The target was 7,8-dihydroneopterin aldolase, an enzyme of folate biosynthesis, from a Chloroflexota bacterium; the sequence used may represent a single domain. The site was a largely helical surface with adjoining loops, mixing charged, polar and hydrophobic side chains.

Target sequence: MNHSSDRIILNEMNFFAYHGVYPDEKKNGQNFIVDLELYTDLSTAGKSDNLKHTIDYSNVYEIIKQIMETSSKNLLESLCEEISKTLLESFKISSVRIKIKKPDIKLSGDEIGYAAIEIFRTKI

Starting antibody Fv: VH: EVQLVESGGGLVQPGGSLRLSCAASGLTLIFYIMSWVRQAPGKGLEWVSVFIFKGKTNNADSVKGRFTISRDNSKNTLYLQMNSLRAEDTAVYYCARTSFGGDMDVWGQGTTVTVSS VL: DIQMTQSPSSLSASVGDRVTITCRASQSINSYLNWYQQKPGKAPKLLIYADTSLESGVPSRFSGSGSGTDFTLTISSLQPEDFAIYYCQEGDLDEGTFTFGPGTKVDIK

Computed backbone of the complex, before any changes:
């Protein structure tokens, strides 16, 4: 049976942080919303009902929180790269999809819903 | 690409203190679980200490109360403060990156601590 | 407290031999069992993690098996570079504790 699309999902993780290229972003901060998919075979945990056979997503959250709250990056692309690298090195997963939103962004003084970067990375 | 380099070992008298350092490159230490593991001359591996998230740490019973693991985020360096040293603390000390599965996939080369009169 | 033993403590073997090393826990472990290789003067190297999973870059002649209290590392056809000491290890991040076995030395015959 092919389980290549099995994944653990953490969506709508909200962080207040100081990422961005503009001075007021760096000074005042803003909210960021992170959506995450971790690709791993879930069949063993599903059969055994044993937490050891899956990934404890509270540990995943703590890594993301640490990176989001202790870093100051210019670009969302850089945040996405750091988070994906750290997760792939820390957990036994095949790939990760990560999306980071700026929900309070204004373009030309106008409010929009959000701007976001989404990447997909595979363990080498 | 990922490297861990231990330093700070040396000769010390019983009851003395040393601080070991583990400098990391190719990773940002504060995002990872880190351990210290030691090996006495001619003996096996013995886990010593772990640093987890939120400053959660734990020490092996043999060193509890005497050793303290810490890190300096600005220097990307892990430390092991060793106090009240005893002859049985004589060993090569390794730092290692520890995964959430409990395995240690990246190791430094080790630094030697000798405790003797 | 969990005690780990390894059997045999040492062995001599020839290139091409099938080698089996056993690790036994004093009680059933709730964590993963990992295997390491260590050569003289070098740091340990991870071979097997999560009981049976082969670490990247490790030759397929290495395999892990077992569960509960009894675990086995197998080298299907011993090579000259495999003469080393092999350690098993369990680690429990919830307890924050890690235990290594005493090691098994594999020597050239």
């Amino acid at each position: 049976m092919n389980h290549s699309s099995d994944r653990i999902i953490l969506n709508e993780m909200n962080f207040f942080a100081y990422h961005g290229v503009y001075p007021d972003e760096k000074k005042n901060g803003q909210n960021f919303i992170v959506d995450l998919e971790l690709y791993t075979d879930l069949s063993t945990a599903g059969k055994s009902d044993n937490l050891k056979h899956t990934i404890d997503y509270s540990n995943v959250y703590e890594i993301i929180k640490q990176i989001m709250e202790t870093s100051s990056k210019n670009l969302l692309e850089s945040l996405c790269e750091e988070i994906s690298k750290t997760l792939l090195e820390s957990f036994k997963i095949s790939s990760v999809r990560i999306k980071i939103k700026k929900p309070d962004i204004k373009l030309s003084g106008d409010e929009i819903g959000y701007a976001a970067i989404e990447i997909f990375r595979t363990k080498i | 690409e990922v490297q861990l380099v231990e330093s700070g070992g040396g000769l010390v008298q019983p009851g003395g203190s040393l601080r070991l350092s583990c400098a990391a490159s190719g990773l940002t230490l504060i995002f990872y679980i880190m351990s210290w593991v030691r090996q006495a001359p001619g003996k096996g591996l013995e886990w010593v200490s772990v640093f987890i998230f939120k400053g959660k740490t734990n020490n092996a019973d043999s060193v509890k109360g005497r050793f303290t693991i810490s890190r300096d985020n600005s220097k990307n360096t892990l430390y092991l403060q060793m106090n009240s040293l005893r002859a049985e603390d004589t060993a090569v000390y390794y730092c290692a990156r520890t995964s959430f599965g409990g395995d240690m996939d990246v190791w430094g080369q080790g630094t030697t601590v000798t405790v003797s009169s | 407290d969990i005690q780990m033993t390894q059997s045999p403590s040492s062995l001599s073997a020839s290139v091409g031999d099938r080698v089996t090393i056993t690790c036994r826990a004093s009680q059933s472990i709730n964590s993963y069992l990992n295997w390491y290789q260590q050569k003289p003067g070098k740091a340990p190297k991870l071979l097997i993690y999560a009981d049976t999973s082969l670490e990247s870059g490790v030759p397929s002649r290495f395999s892990g098996s077992g569960s509960g209290t009894d675990f086995t590392l197998t080298i299907s056809s011993l090579q000259p570079e495999d003469f080393a000491i092999y350690y098993c290890q369990e680690g429990d991040l919830d307890e924050g504790t890690f235990t290594f076995g005493p090691g098994t030395k594999v020597d050239i015959k």

All structures and binding changes were computed, and none was checked by experiment. Residues are numbered sequentially along each chain, with no antibody numbering scheme, and binder residues are labelled VH or VL. Each trial was compared with the parent, the best design up to that point.

## Trial 1: VH Asp105

The edit was asparagine in place of VH Asp105, a CDR-H3 residue that grazed target Glu89. Predicted binding improved, and the edit was carried forward.

VH Asn105 also met Glu89 only lightly, but removing a negative charge beside that glutamate probably relieved repulsion. Elsewhere, VH Ile30 gained contact with target Thr70, VH Ser99 gained contact with target Ser90, and VH Tyr32 formed a hydrogen bond to target Thr86. The salt bridge from VH Asp103 to target Lys92 was lost, as were the contacts of VL Tyr32 with target Lys52.

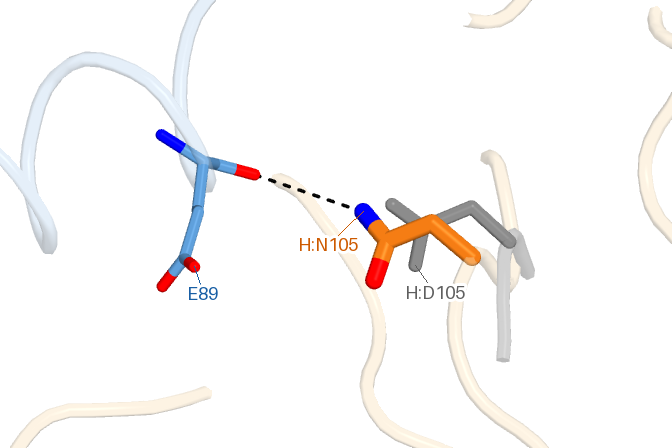
Asparagine (orange) in place of VH Asp105 (gray), with target Glu89 (blue). In every panel, a dashed line is a polar contact in that particular model; only those that persist from model to model count as bonds in the text.

## Trial 2: VH Gly26

Glutamate was tried in place of VH Gly26 in CDR-H1, whose backbone had been hydrogen-bonded to target Lys85 in the starting design. Predicted binding stayed about level, and the parent was kept.

The glutamate only brushed Lys85 and formed no salt bridge, which may explain why the complementary charge added nothing. Elsewhere, VL Ser56 gained a hydrogen bond to the backbone of target Ile124.

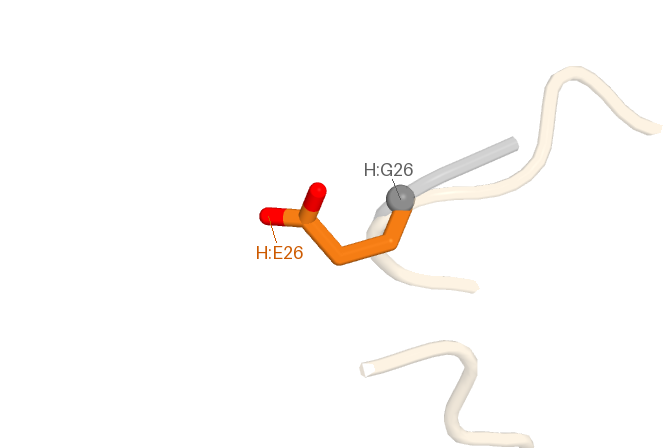
Glutamate in place of VH Gly26, with no target residue near enough to be drawn.

## Trial 3: VH Phe31 and Phe100

This trial combined tyrosine in place of VH Phe31 with arginine in place of VH Phe100. In CDR-H1, Phe31 lay against target Gln66, Ile67 and Glu82. In CDR-H3, Phe100 contacted target Asn59, Ile63, Ser90 and Phe91, and shared a backbone-to-backbone hydrogen bond with Ser90. Compared with the parent, the pair was predicted to reduce affinity sharply and was dropped.

The complex could not be modelled reliably. A hydroxyl or a positive charge may have been hard to accommodate on these partly hydrophobic surfaces, but the effects could not be separated.

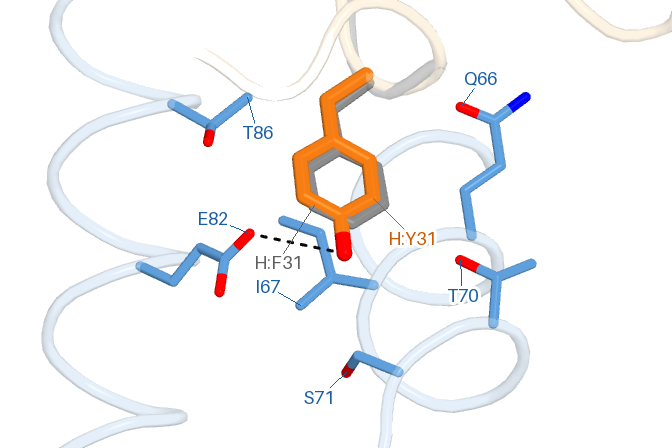
Tyrosine in place of VH Phe31, with target Gln66, Ile67, Glu82 and Thr86.

## Trial 4: VH Ile30 and Arg97

The edits were leucine in place of VH Ile30, which touched target Thr70 from CDR-H1, and isoleucine in place of VH Arg97, which lay along target Glu89 from CDR-H3 and formed a salt bridge with it. Modelling suggested that the binder lost much of its affinity, and the parent was retained.

No dependable binding geometry emerged. Isoleucine cannot pair with a carboxylate, so loss of the salt bridge was a plausible cause, although the leucine may have contributed.

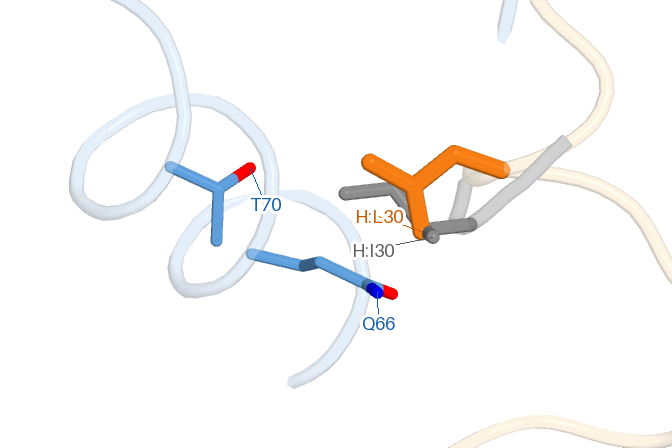
Leucine in place of VH Ile30, with target Gln66 and Thr70.

## Trial 5: VH Ser99

Alanine was introduced in place of VH Ser99, a CDR-H3 residue resting against target Ser90. Applied to the parent, this edit favored binding in the model, and it was carried forward.

The alanine preserved the Ser90 contact, and VL Ser56 gained a hydrogen bond to the backbone of target Ile124. The serine had made no hydrogen bond to the target, so removing its hydroxyl may have lowered the cost of shedding water at this spot.

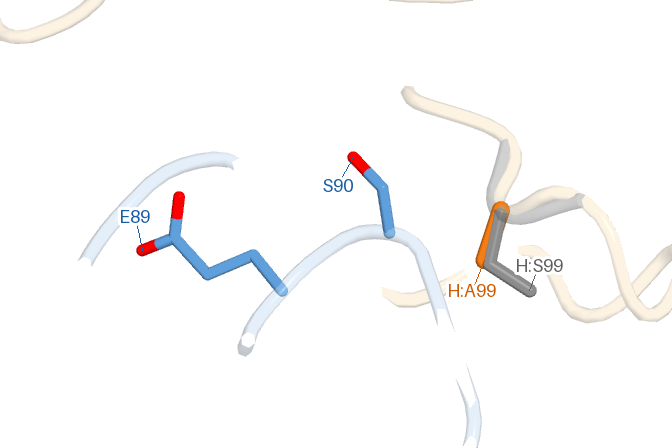
Alanine in place of VH Ser99, with target Glu89 and Ser90.

## Trial 6: VH Ile30 and Arg97

Glutamine in place of VH Ile30 was paired with lysine in place of VH Arg97. The isoleucine touched target Thr70, while the arginine formed its salt bridge with target Glu89 close to the like charge of target Lys85. For this pair, predicted binding suffered severely, and neither edit was kept.

The binder's position on the target was uncertain. Lysine retains the charge but lacks the reach and the flat, hydrogen-bonding guanidinium group of arginine. That difference could have mattered, as could the added polarity at VH position 30.

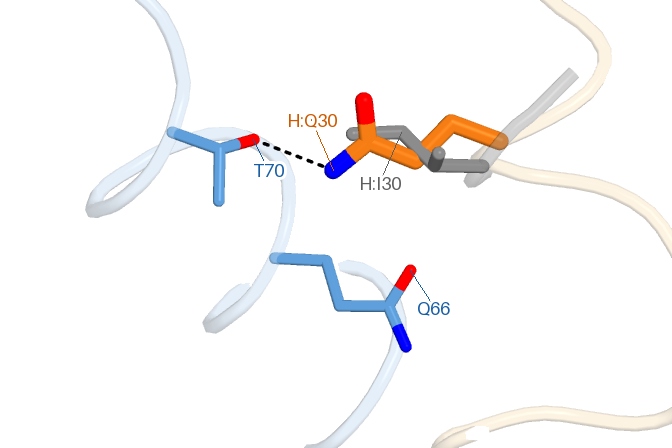
Glutamine in place of VH Ile30, shown beside target Gln66 and Thr70.

## Trial 7: VH Tyr32 and Arg97

Arginine in place of VH Tyr32 accompanied lysine in place of VH Arg97, the salt-bridge partner of target Glu89. The CDR-H1 tyrosine leaned on target Thr86 and was hydrogen-bonded to both Thr86 and Glu89. Computed binding went down steeply, leaving the parent unchanged.

The model gave no trustworthy arrangement of the complex. Both edits altered partners of Glu89 and might together have disrupted the polar network around it, but their shares were unknown.

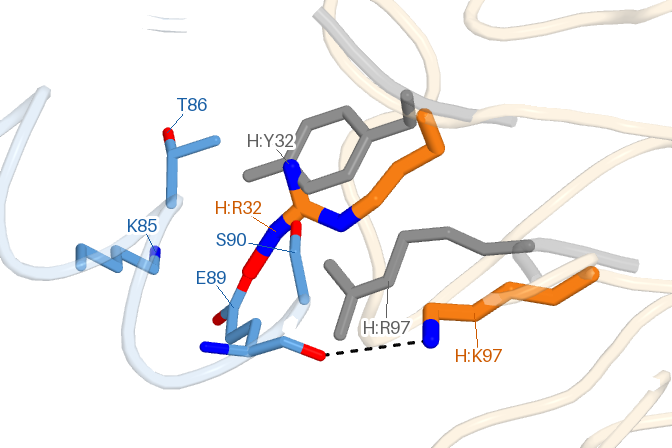
Arginine in place of VH Tyr32 and lysine in place of VH Arg97, with target Lys85, Thr86, Glu89 and Ser90.

## Trial 8: VH Phe53 and Arg97

The edits were tyrosine in place of VH Phe53, which lay against target Glu62 and Ile63 from CDR-H2, and lysine in place of VH Arg97, again the partner of target Glu89. Relative to the parent, they were predicted to reduce affinity greatly and were discarded.

Once more, the binder could not be placed with confidence. Lysine at VH position 97 was common to Trials 6 to 8, which made it the likeliest cause, though it was never tested alone.

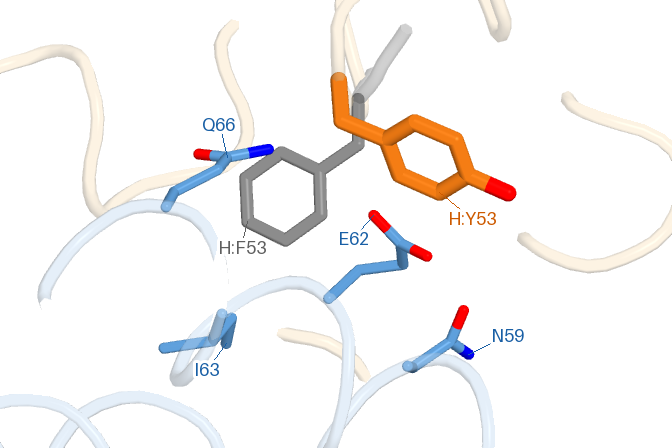
Tyrosine in place of VH Phe53, with target Asn59, Glu62, Ile63 and Gln66.

## Trial 9: VH Phe53 and VL Tyr49

Leucine in place of VH Phe53, which contacted target Glu62 and Ile63, was combined with isoleucine in place of VL Tyr49. This framework tyrosine lay against target Lys92 and was hydrogen-bonded to target Lys123. Modelling indicated that the binder gained affinity, and both edits were carried forward.

The leucine kept the Ile63 contact but not that with Glu62, and the isoleucine only skimmed Lys92. Smaller side chains may have let the surfaces settle together, but the lost contacts offered no explanation for the gain, and neither edit could be credited individually.

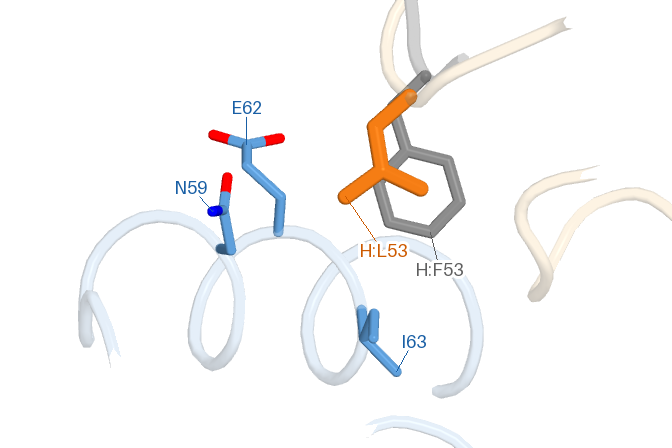
Leucine in place of VH Phe53, with target Asn59, Glu62 and Ile63.

## Trial 10: VH Phe31

The edit was proline in place of VH Phe31, whose ring met target Gln66, Ile67 and Glu82. In the parent background, it strongly disfavored predicted binding and was not kept.

Proline touched target Ile67 and Thr86 but no longer reached Gln66 or Glu82, while VH Leu53 gained contacts with target Asn59 and Glu62. The small ring probably left the space underfilled and may also have constrained the CDR-H1 backbone.

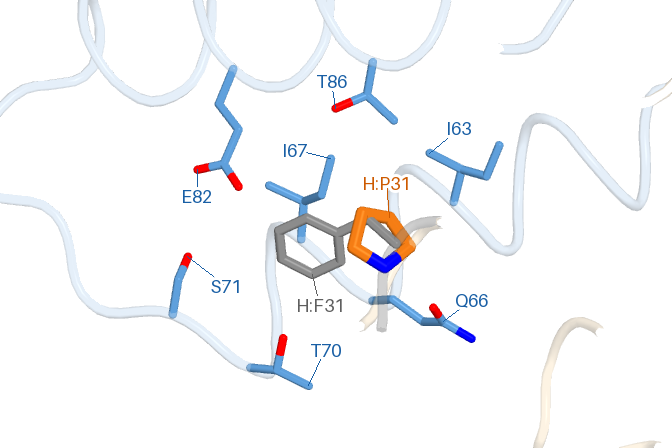
Proline in place of VH Phe31, with target Gln66, Ile67, Glu82 and Thr86.

## Trial 11: VH Phe31

Glutamine was tested in place of VH Phe31, at the same patch of target Gln66, Ile67 and Glu82. Predicted binding suffered, and the parent was retained.

The glutamine kept contact with Ile67 and formed hydrogen bonds to target Glu82 and Thr86. These apparently did not compensate for losing the broad nonpolar face of phenylalanine, in keeping with the proline result.

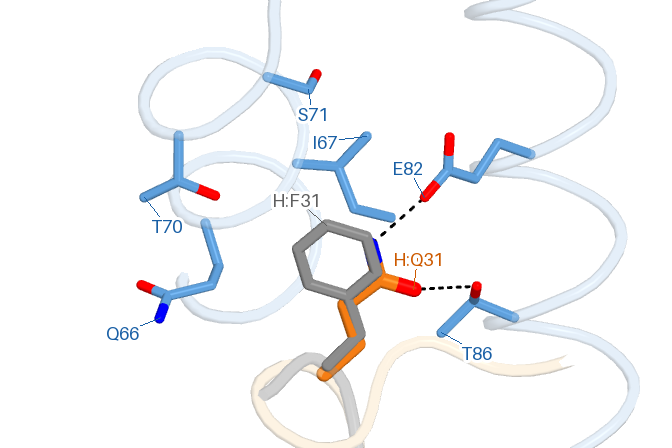
Glutamine in place of VH Phe31, with target Gln66, Ile67, Glu82 and Thr86.

## Trial 12: VH Gly26

The edit was asparagine in place of VH Gly26, which by then had only marginal contact with target Lys85. Computed binding remained essentially the same, as did the parent.

The asparagine was no closer to engaging Lys85. Together with the glutamate result, this suggested a peripheral position where the side chain mattered little.

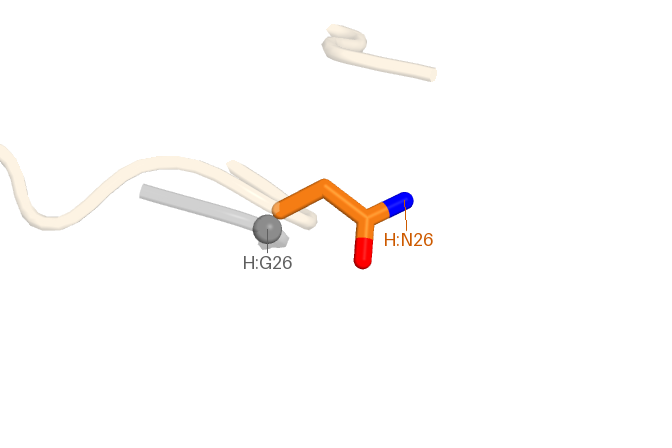
Asparagine in place of VH Gly26, with no target residue within drawing range.

## Trial 13: VH Arg97

Asparagine was introduced in place of VH Arg97, which formed the salt bridge with target Glu89 near target Lys85. Compared with the parent, the edit was predicted to reduce affinity substantially and was dropped.

The asparagine made no consistent target contact. VH Asn105 also lost a hydrogen bond to the Glu89 backbone, and VH Leu53 lost contact with target Ile63. This single edit isolated the importance of the arginine, whose salt bridge probably helped position the wider interface and outweighed any repulsion from Lys85.

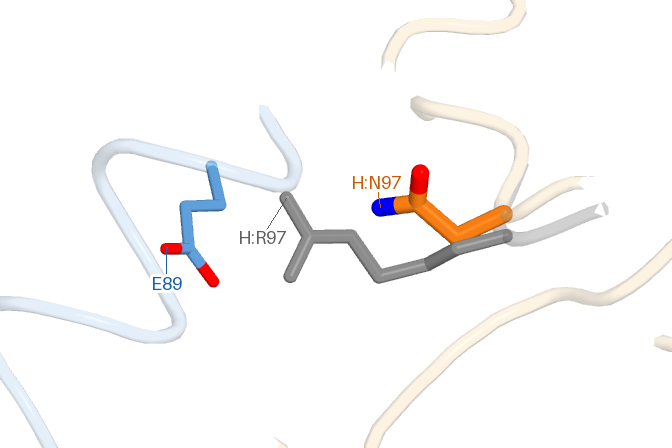
Asparagine in place of VH Arg97, with target Glu89.

## Trial 14: VH Phe100

The edit was threonine in place of VH Phe100, which contacted target Asn59, Ile63, Ser90 and Phe91 and was hydrogen-bonded to Ser90 through the backbone. Modelling suggested that the binder roughly retained its affinity, and the parent was kept.

Threonine preserved the backbone bond and the Phe91 contact, and added a side-chain hydrogen bond to the Ser90 backbone. It did not reach Asn59 or Ile63, but VH Leu53 gained contact with Asn59. These gains may have offset the missing ring.

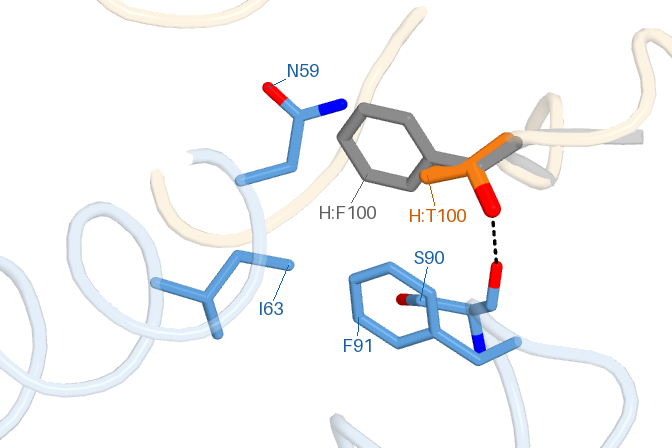
Threonine in place of VH Phe100, with target Asn59, Ile63, Ser90 and Phe91.

## Final design and target preferences

The best design came from Trial 9. It carried leucine in place of VH Phe53, alanine in place of VH Ser99, asparagine in place of VH Asp105 and isoleucine in place of VL Tyr49. It was predicted to bind far better than the starting design, with moderate confidence in the modelled interface.

Final sequence: VH: EVQLVESGGGLVQPGGSLRLSCAASGLTLIFYIMSWVRQAPGKGLEWVSVFILKGKTNNADSVKGRFTISRDNSKNTLYLQMNSLRAEDTAVYYCARTAFGGDMNVWGQGTTVTVSS VL: DIQMTQSPSSLSASVGDRVTITCRASQSINSYLNWYQQKPGKAPKLLIIADTSLESGVPSRFSGSGSGTDFTLTISSLQPEDFAIYYCQEGDLDEGTFTFGPGTKVDIK

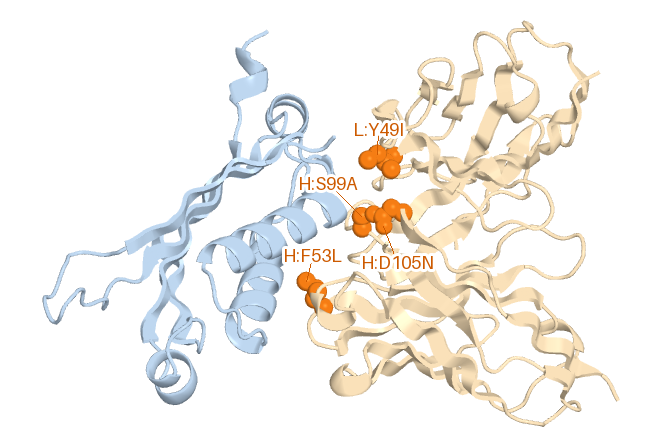
The final complex, with the target in pale blue, the binder in pale orange and side chains that differ from the start as orange spheres.

The predictions favored an interface built around target Glu89, with arginine at VH 97 as its salt-bridge partner and neutral asparagine rather than aspartate at VH 105. VH Tyr32 supplied hydrogen bonds to target Thr86 and Glu89, although its contribution was not isolated. Phenylalanine was preferred at VH 31, against target Gln66, Ile67 and Glu82, and alanine over serine at VH 99, against target Ser90. Leucine at VH 53, beside target Ile63, and isoleucine at VL 49 were favored as a pair.

VH 100 accepted phenylalanine or threonine, both keeping the backbone bond to target Ser90, and VH 26 tolerated each replacement tried. Salt bridges from VH Lys54 to target Glu62 and from VL Asp92 to target Lys52 were present but untested. The predictions argued chiefly against replacing VH Arg97, probably even with lysine, and against exchanging VH Phe31 for a small or polar residue.